The target is a MarR family protein from Rhodobacterales.

Target sequence: MKRTEGQYVPLPYAQLKSPAWRSLSGAAVKLWLELHGRYNGGNNGRLTLSYAEAAEALGMGKASVQRAYKELMEHGFLALEKEGDWYSRRAHEWRLTTKPMDRARSREAATMDWRDWRSKSQEFRSEPLMDDGPVD

Starting binder sequence: GGGGDEEDDAAMSLYIVIFSLARKLKSKNPKRRRQRRRLLRIISDNDPKDIYKKPDNFLKKLAKVDPKFAKKIKKLIKKYR

Predicted structure:
């Protein structure tokens, strides 16, 4: 049996060169890679990794992990599939937007939400600014 | 930095749910798509701790764009507090 490579995380050039990816912090990139390393082909939408677990695994402070999750979600690389429960301490369940997801009756293609991300300056140019004056 | 507290975890969890709910407001109607983008912007411009601790201004901003959504978020915030 030949073992030239273990499993790997694909990073297509379209993703790597995207504004959504290039604007991520290093912490957000590390977190995304860790979550992707836990993806097994069938568990998209059920990926869990608590703030404490991620902090330990990645050598980051918990606040940095929280900001990284916020970035990944806002930039369209993660989507919340099932909300956790604070009181029962059940972690959120995440979907990688770059991978397909199995549902009960179908397999959904990757949604690639990062393609729709816009910077704040691009967003402001596309929509009227709210100001102190009357609107309408 | 170091560890967080339970309040910070609750605030971040609330933020994640609010953002996710706004993201799911998909529509083929261009006006609704613009409203969704504005809601997402309002959410991302606010600190999760401020939303959790002092939600009134945040809720007013949401209500100017989508009153039904703002009402839903107000109920959600009460559930977390």
């Amino acid at each position: 049996m030949k073992r030239t490579e273990g499993q790997y995380v694909p990073l297509p050039y379209a993703q790597l060169k995207s504004p959504a990816w290039r604007s991520l912090s290093g912490a957000a990139v590390k977190l995304w890679l860790e979550l992707h390393g836990r993806y097994n082909g069938g568990n998209n939408g059920r990926l869990t990794l608590s703030y404490a677990e991620a902090a330990e695994a990645l050598g980051m402070g918990k606040a940095s992990v929280q900001r990284a999750y916020k970035e990944l979600m806002e930039h369209g690389f993660l989507a919340l599939e099932k909300e956790g429960d604070w009181y029962s301490r059940r972690a959120h369940e995440w979907r990688l937007t770059t991978k397909p997801m199995d549902r009960a009756r179908s397999r959904e293609a990757a949604t690639m939400d990062w393609r729709d991300w816009r910077s704040k300056s691009q967003e402001f140019r596309s929509e009227p600014l709210m100001d102190d004056g009357p609107v309408d | 930095g170091g560890g967080g507290d339970e309040e910070d975890d609750a605030a971040m969890s609330l933020y994640i749910v609010i953002f996710s709910l706004a993201r799911k407001l998909k529509s083929k109607n261009p006006k609704r798509r613009r409203q969704r983008r504005r809601l997402l912007r309002i959410i991302s411009d606010n600190d999760p701790k401020d939303i959790y601790k002092k939600p009134d201004n945040f809720l007013k901003k949401l209500a100017k764009v989508d009153p039904k959504f703002a009402k839903k978020i107000k109920k959600l915030i009460k559930k977390y507090r």

All structures and changes in binding described here are predictions, not measurements.

## Round 1: Phe19Lys

Phe19, in binder helix 1, rests against target Met73 and Glu74. With lysine there, predicted affinity decreases sharply, and the starting design remains the incumbent, the best so far. The variant cannot be placed reliably on the target, plausibly because a flexible, charged chain cannot replace a ring lying against methionine.

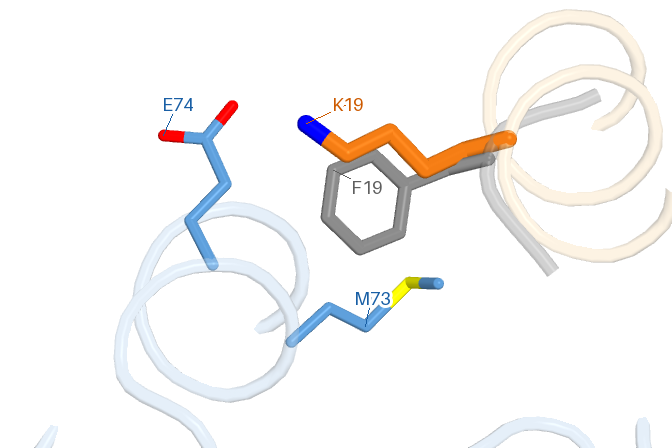
Phe19Lys beside target Met73 and Glu74, with the old side chain gray, the new one orange and target residues blue. Dashes in these pictures mark polar contacts in a single prediction; the text counts only contacts that most of the models share.

## Round 2: Ile16Met

Ile16 in helix 1 sits among target Met73, Leu80, His92 and Trp94. Predicted affinity is about the same after the swap, which is dropped. The binder shifts, and methionine meets target Tyr69, Lys70, Met73 and Trp94, apparently trading one set of packing contacts for a comparable one.

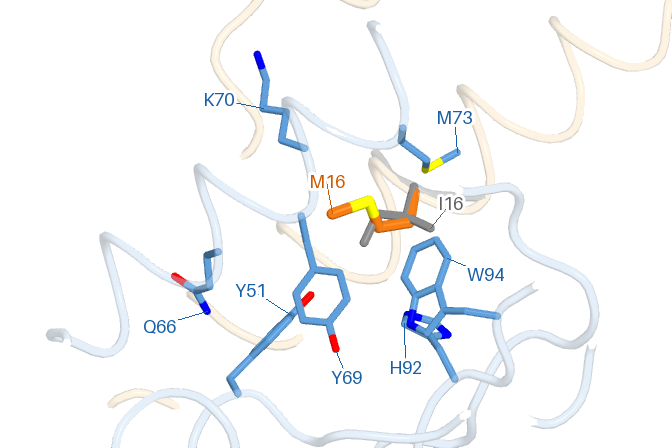
Ile16Met among target Tyr69, Lys70, Met73, His92 and Trp94.

## Round 3: Asp9Ser/Met12Ala/Pro48Lys

In helix 1, Asp9 forms a salt bridge with target Lys62 and a hydrogen bond to Gln66, while Met12 contacts target Tyr51 and Gln66. Pro48 in helix 3 touches target Lys70. A large decrease in predicted affinity leaves the incumbent in place. Ala12 keeps both partners, but Ser9 has none and Lys48 only grazes target Gln66. Losing the aspartate's polar bonds is a plausible cause, though the swaps are not separated here.

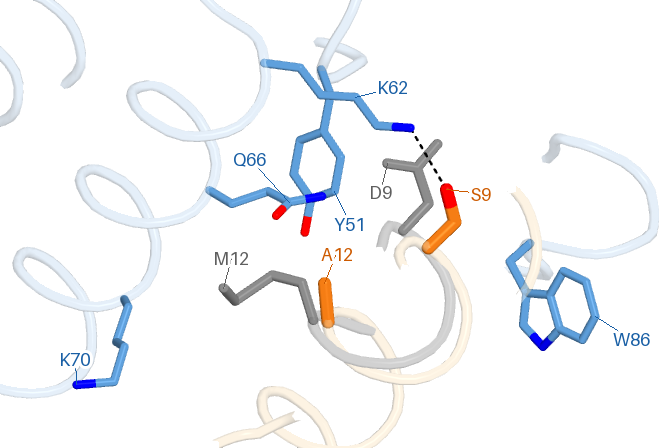
Asp9Ser/Met12Ala near target Tyr51, Lys62 and Gln66.

## Round 4: Tyr15Trp

Tyr15 in helix 1 lies against target Lys70 and Met73 and hydrogen-bonds to Glu74. Predicted affinity increases, and this variant becomes the incumbent. Tryptophan packs against all three, while binder Ser44 now hydrogen-bonds to target Glu74 and binder Asp9 reaches target Tyr51. The broader ring probably covers the nonpolar parts of these long side chains better.

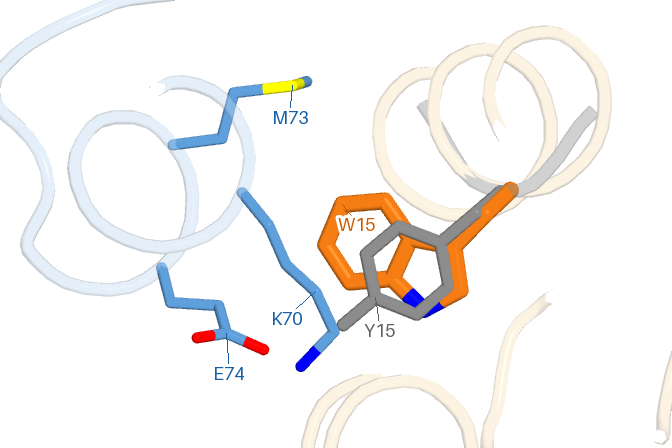
Tyr15Trp beside target Lys70, Met73 and Glu74.

## Round 5: Lys79Arg

Lys79 in helix 5 has no lasting contact with the target. The swap leaves predicted affinity essentially unchanged and is not kept. Arginine only brushes target Glu83, probably too lightly to matter.

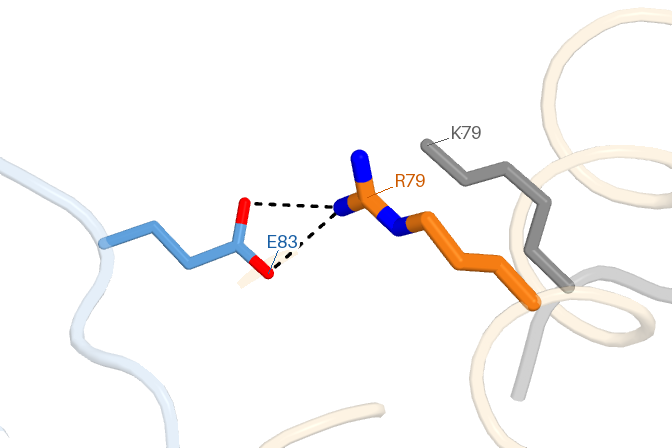
Lys79Arg near target Glu83.

## Round 6: Arg23Asn/Arg38Lys/Asp66Ser

Arg23 in helix 1 hydrogen-bonds to the backbone of target Met73 and pairs with Asp113. Arg38 in helix 2 grazes target Glu127, and binder loop residue Asp66 has no partner. Predicted affinity holds level, so the incumbent stays. Asn23 loses both bonds, while Lys38 gains a salt bridge with target Asp132. These changes may cancel, or each may matter little.

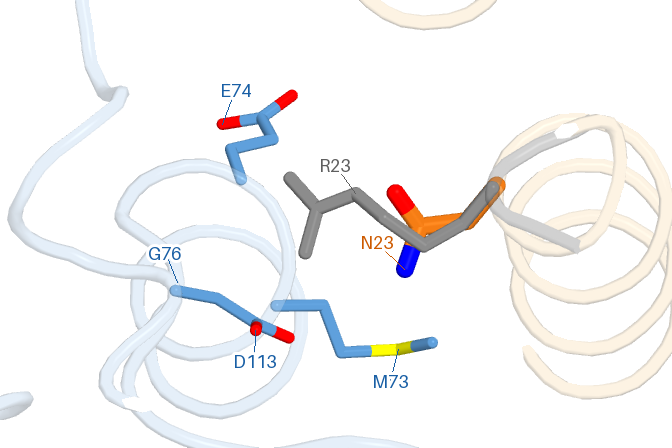
Arg23Asn near target Met73 and Asp113.

## Round 7: Ala10Ile/Ser13Arg/Ile16Gln

In helix 1, Ala10 has no stable contact, Ser13 hydrogen-bonds to target His92, and Ile16 touches target Met73, Leu80 and Trp94. The result is an increase in predicted affinity, and all three swaps carry forward.

Ile10 meets target Trp86. Arg13 lies against target Tyr51, Trp86 and His92, hydrogen-bonds to the backbone of target Arg90, and bonds to His92 through its own backbone. Gln16 hydrogen-bonds to target Tyr51 while touching Met73, His92 and Trp94. Elsewhere, binder Val17 and Ser20 gain contacts with target Leu80, and binder Lys79 pairs with target Glu83. Fuller coverage of the aromatic patch likely helps, but no single swap can take the credit.

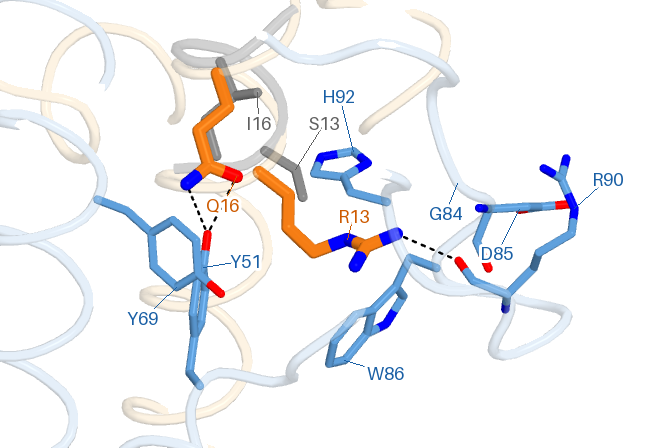
Ser13Arg/Ile16Gln among target Tyr51, Trp86, Arg90 and His92.

## Round 8: Arg41Glu

Arg41 in helix 2 forms a salt bridge with target Glu123 but also lies against the like-charged target Lys120. Reversing its charge makes no appreciable difference to predicted affinity, and arginine stays. Glutamate sits against target Glu123, seemingly exchanging one repulsion for another.

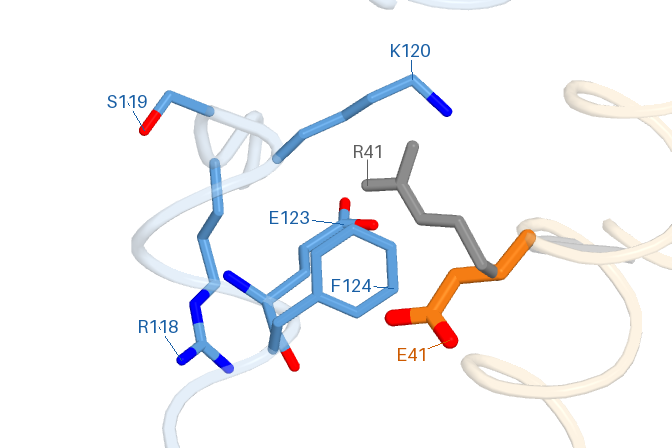
Arg41Glu near target Lys120 and Glu123.

## Round 9: Arg41Trp/Leu76Arg/Arg81Glu

Arg41 contacts target Lys120 and Glu123, Leu76 in helix 5 grazes target Glu83, and the terminal Arg81 grazes target Tyr87. Predicted affinity remains about the same, and the set is dropped. Trp41 rests on target Lys120 and Phe124, and the Glu81 backbone bonds to target Tyr87. Arg76 takes over the salt bridge to target Glu83 from binder Lys79, so the new contacts may largely replace old ones.

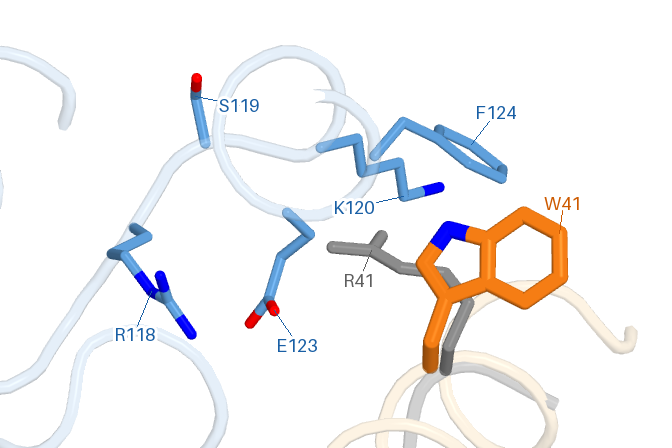
Arg41Trp beside target Lys120, Glu123 and Phe124.

## Round 10: Arg13Lys/Arg23Ser/Arg32Glu

Arg13 spans target Tyr51, Trp86, Arg90 and His92, Arg23 bonds to target Met73 and Asp113, and Arg32 in helix 2 has no partner. With predicted affinity little changed, the incumbent stands. Lys13 keeps the aromatic contacts without the bond to target Arg90, while Ser23 and Glu32 have no lasting contacts. A long, positive chain appears sufficient at 13, and the Arg23 bonds look dispensable.

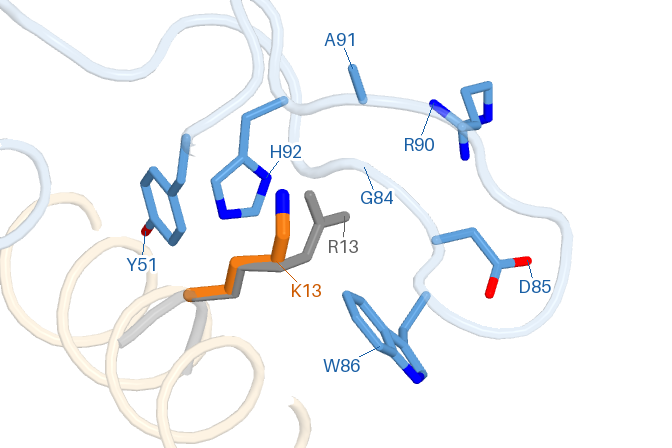
Arg13Lys among target Tyr51, Trp86, Arg90 and His92.

## Round 11: Arg13Ala/Trp15Phe/Arg34Lys

Arg13 covers the target's aromatic patch, Trp15 lies on target Lys70 and Glu74, and Arg34 in helix 2 skims target Glu127. Predicted affinity decreases steeply, and the swaps are rejected. Ala13 hardly reaches the patch and Phe15 retains only target Lys70, although Lys34 gains a salt bridge with target Glu127. Binder Asp5, Glu6 and Ser20 also lose contacts. Shrinking the side chain at 13, 15 or both is the likely cost.

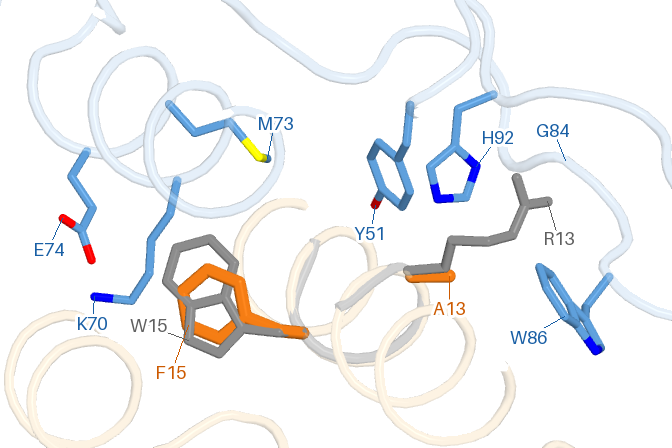
Arg13Ala/Trp15Phe near target Tyr51, Lys70, Glu74, Trp86 and His92.

## Round 12: Glu6Tyr

Glu6 in helix 1 touches and hydrogen-bonds to target Trp86. Tyrosine gives similar predicted affinity and is not adopted. It keeps the packing without the hydrogen bond, suggesting that the bond is minor or that the ring compensates.

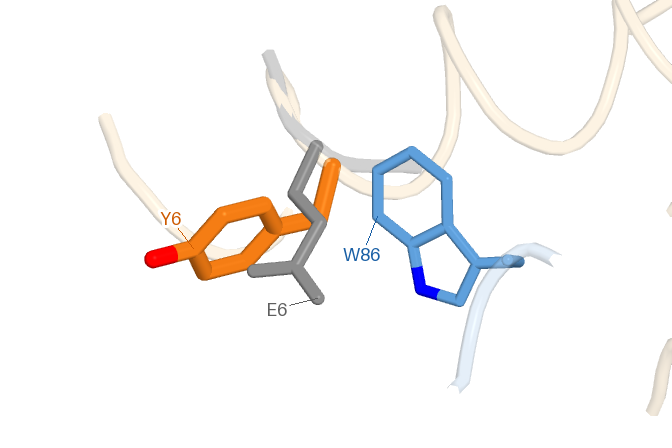
Glu6Tyr beside target Trp86.

## Round 13: Arg34Tyr

Arg34 makes only glancing contact with target Glu127. No clear change in predicted affinity follows, so the incumbent remains. Tyrosine settles against target Phe124, Glu127 and Met130, and the contacts do not explain why this brings no gain.

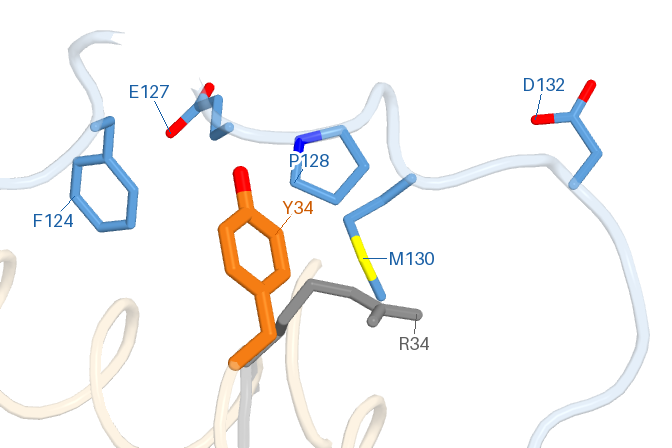
Arg34Tyr near target Phe124, Glu127 and Met130.

## Round 14: Phe19Ile/Lys64Tyr/Val65Ile

Phe19 rests on target Met73 and Glu74, while Lys64 and Val65 in helix 4 have no stable partners. Predicted affinity decreases greatly, and none of the swaps is kept. Ile19 touches the same pair, and Tyr64 and the Ile65 backbone bond to target Asp131 and Val135, respectively. Binder Arg13 loses target Tyr51. As with lysine at 19, the missing ring may be responsible, but the helix 4 swaps cannot be excluded.

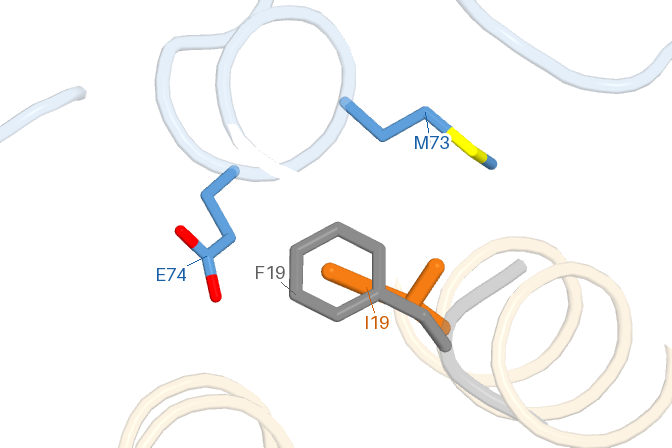
Phe19Ile beside target Met73 and Glu74.

## Round 15: Arg32Val/Val65His/Tyr80Ile

Tyr80 in helix 5 hydrogen-bonds to target Glu83 and, through its backbone, to target Tyr87. Binder Arg32 and Val65 lack partners. The combination decreases predicted affinity and is discarded. Ile80 touches target Trp86 but makes neither bond, and binder Lys79 loses its bridge to target Glu83. Positions 32 and 65 still lack partners, making Tyr80Ile the likeliest cause.

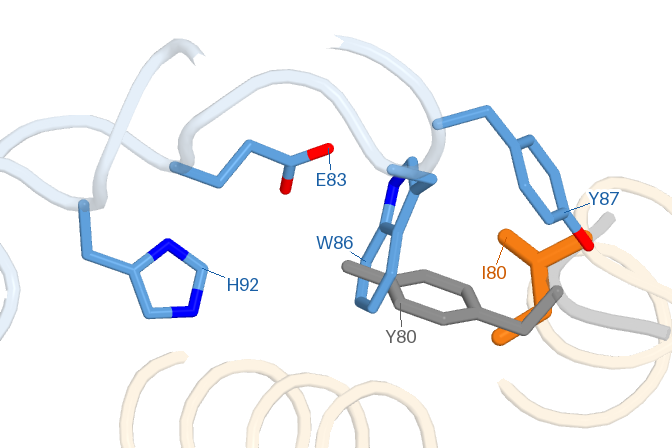
Tyr80Ile near target Glu83, Trp86 and Tyr87.

## Round 16: Gln16Met/Arg23Thr/Lys64Asp

Gln16 hydrogen-bonds to target Tyr51 and touches Met73, His92 and Trp94. Binder Arg23 bonds to target Met73 and Asp113, while binder Lys64 has no partner. Predicted affinity decreases, leaving the incumbent in place. Met16 keeps only target Met73 and Trp94, Thr23 and Asp64 lack contacts, and binder Asp9 and Met12 lose target Tyr51. Since replacing Arg23 is tolerated in earlier rounds, the loss of contact around Tyr51 is the more probable reason.

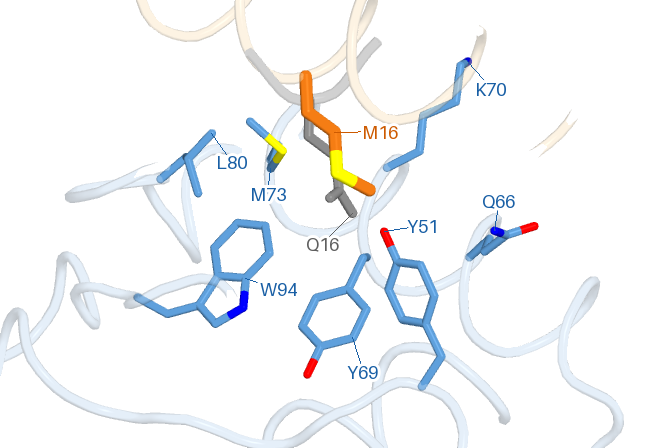
Gln16Met among target Tyr51, Met73 and Trp94.

## Round 17: Asp45Glu

Asp45 in helix 2 forms a salt bridge with target Lys120. Predicted affinity is effectively unchanged, and aspartate stays. Glutamate only brushes that lysine, while binder Arg38 gains contact with target Leu129. The bridge may contribute little, as is common for exposed charge pairs.

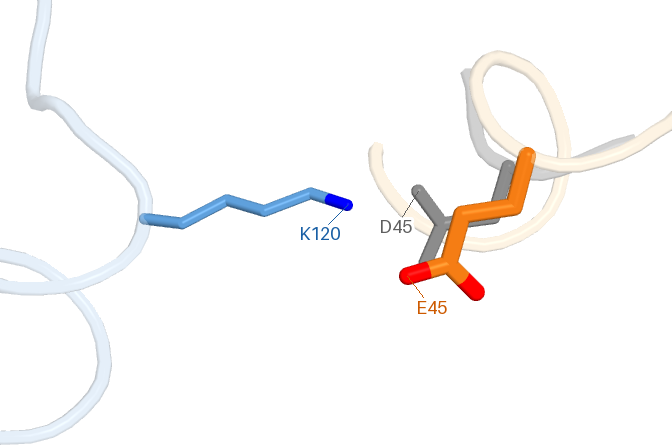
Asp45Glu near target Lys120.

## Round 18: Met12Ala

Met12 lies against target Tyr51 and Gln66. Trimming it leaves predicted affinity about level, and the swap is not carried forward. Alanine still reaches both, and binder Trp15 gains target Met73. Bulk seems unnecessary here, which points toward Asp9Ser or Pro48Lys in round 3, although the incumbent has since changed.

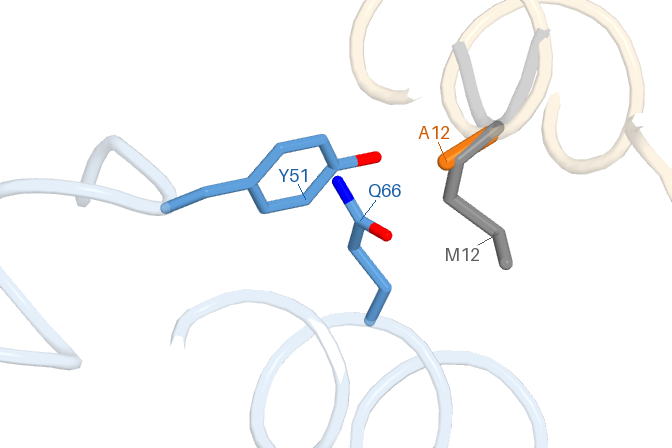
Met12Ala beside target Tyr51 and Gln66.

## Round 19: Trp15Thr/Arg32Val/Leu76Tyr

Trp15 covers target Lys70 and Glu74, binder Arg32 has no partner, and Leu76 grazes target Glu83. The decrease in predicted affinity is large, and the set is rejected. Thr15 scarcely reaches target Lys70, and the other two swaps add no contacts. The binder shifts, gaining some contacts but losing ones to target Tyr51, Gln66 and Glu123. Removing the large ring probably unseats helix 1.

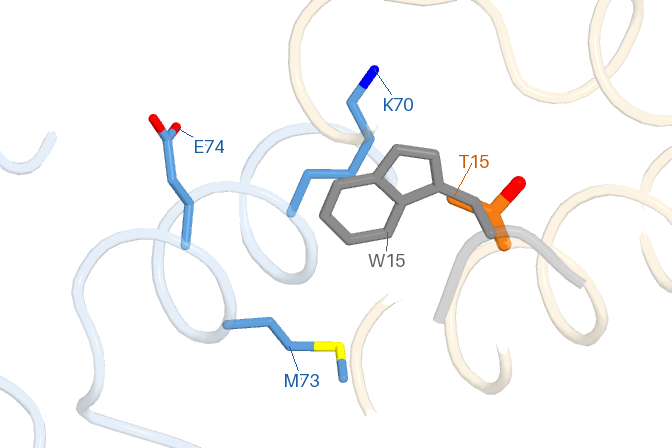
Trp15Thr near target Lys70, Met73 and Glu74.

## The final design

The best design is the incumbent from round 7, carrying Ala10Ile/Ser13Arg/Tyr15Trp/Ile16Gln. Its predicted affinity is far above that of the start, and its interface is modelled with confidence.

Final binder sequence: GGGGDEEDDIAMRLWQVIFSLARKLKSKNPKRRRQRRRLLRIISDNDPKDIYKKPDNFLKKLAKVDPKFAKKIKKLIKKYR

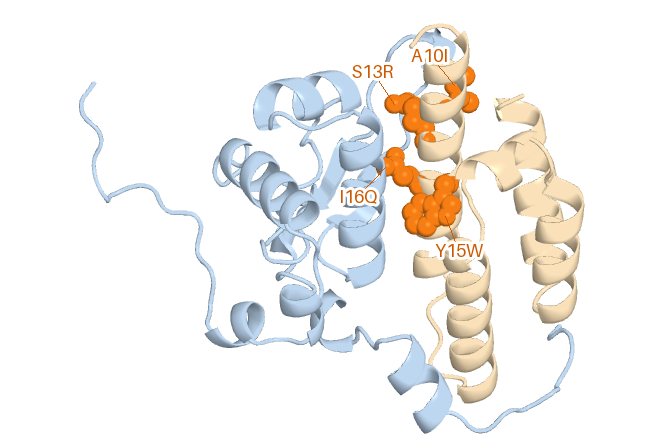
The final complex, with the target pale blue, the binder pale orange and side chains that differ from the start as orange spheres.

## What this target wants

The predictions favor an interface carried by binder helix 1. They prefer tryptophan at 15 and phenylalanine at 19 over the surface formed by target Lys70, Met73 and Glu74. Against target Tyr51, Trp86 and His92, they favor a combination of isoleucine at 10, a long positive chain at 13, and glutamine at 16, which both packs and hydrogen-bonds. Binder Asp9, facing target Lys62 and Gln66, and binder Tyr80, facing target Glu83, look worth keeping, though that evidence comes from combined swaps.

The predictions argue against small side chains at 13 or 15 and against losing the ring at 19. Binder positions 6, 12 and 23 tolerate some change, and reworking the charge pairs or packing along helix 2 brings no predicted gain.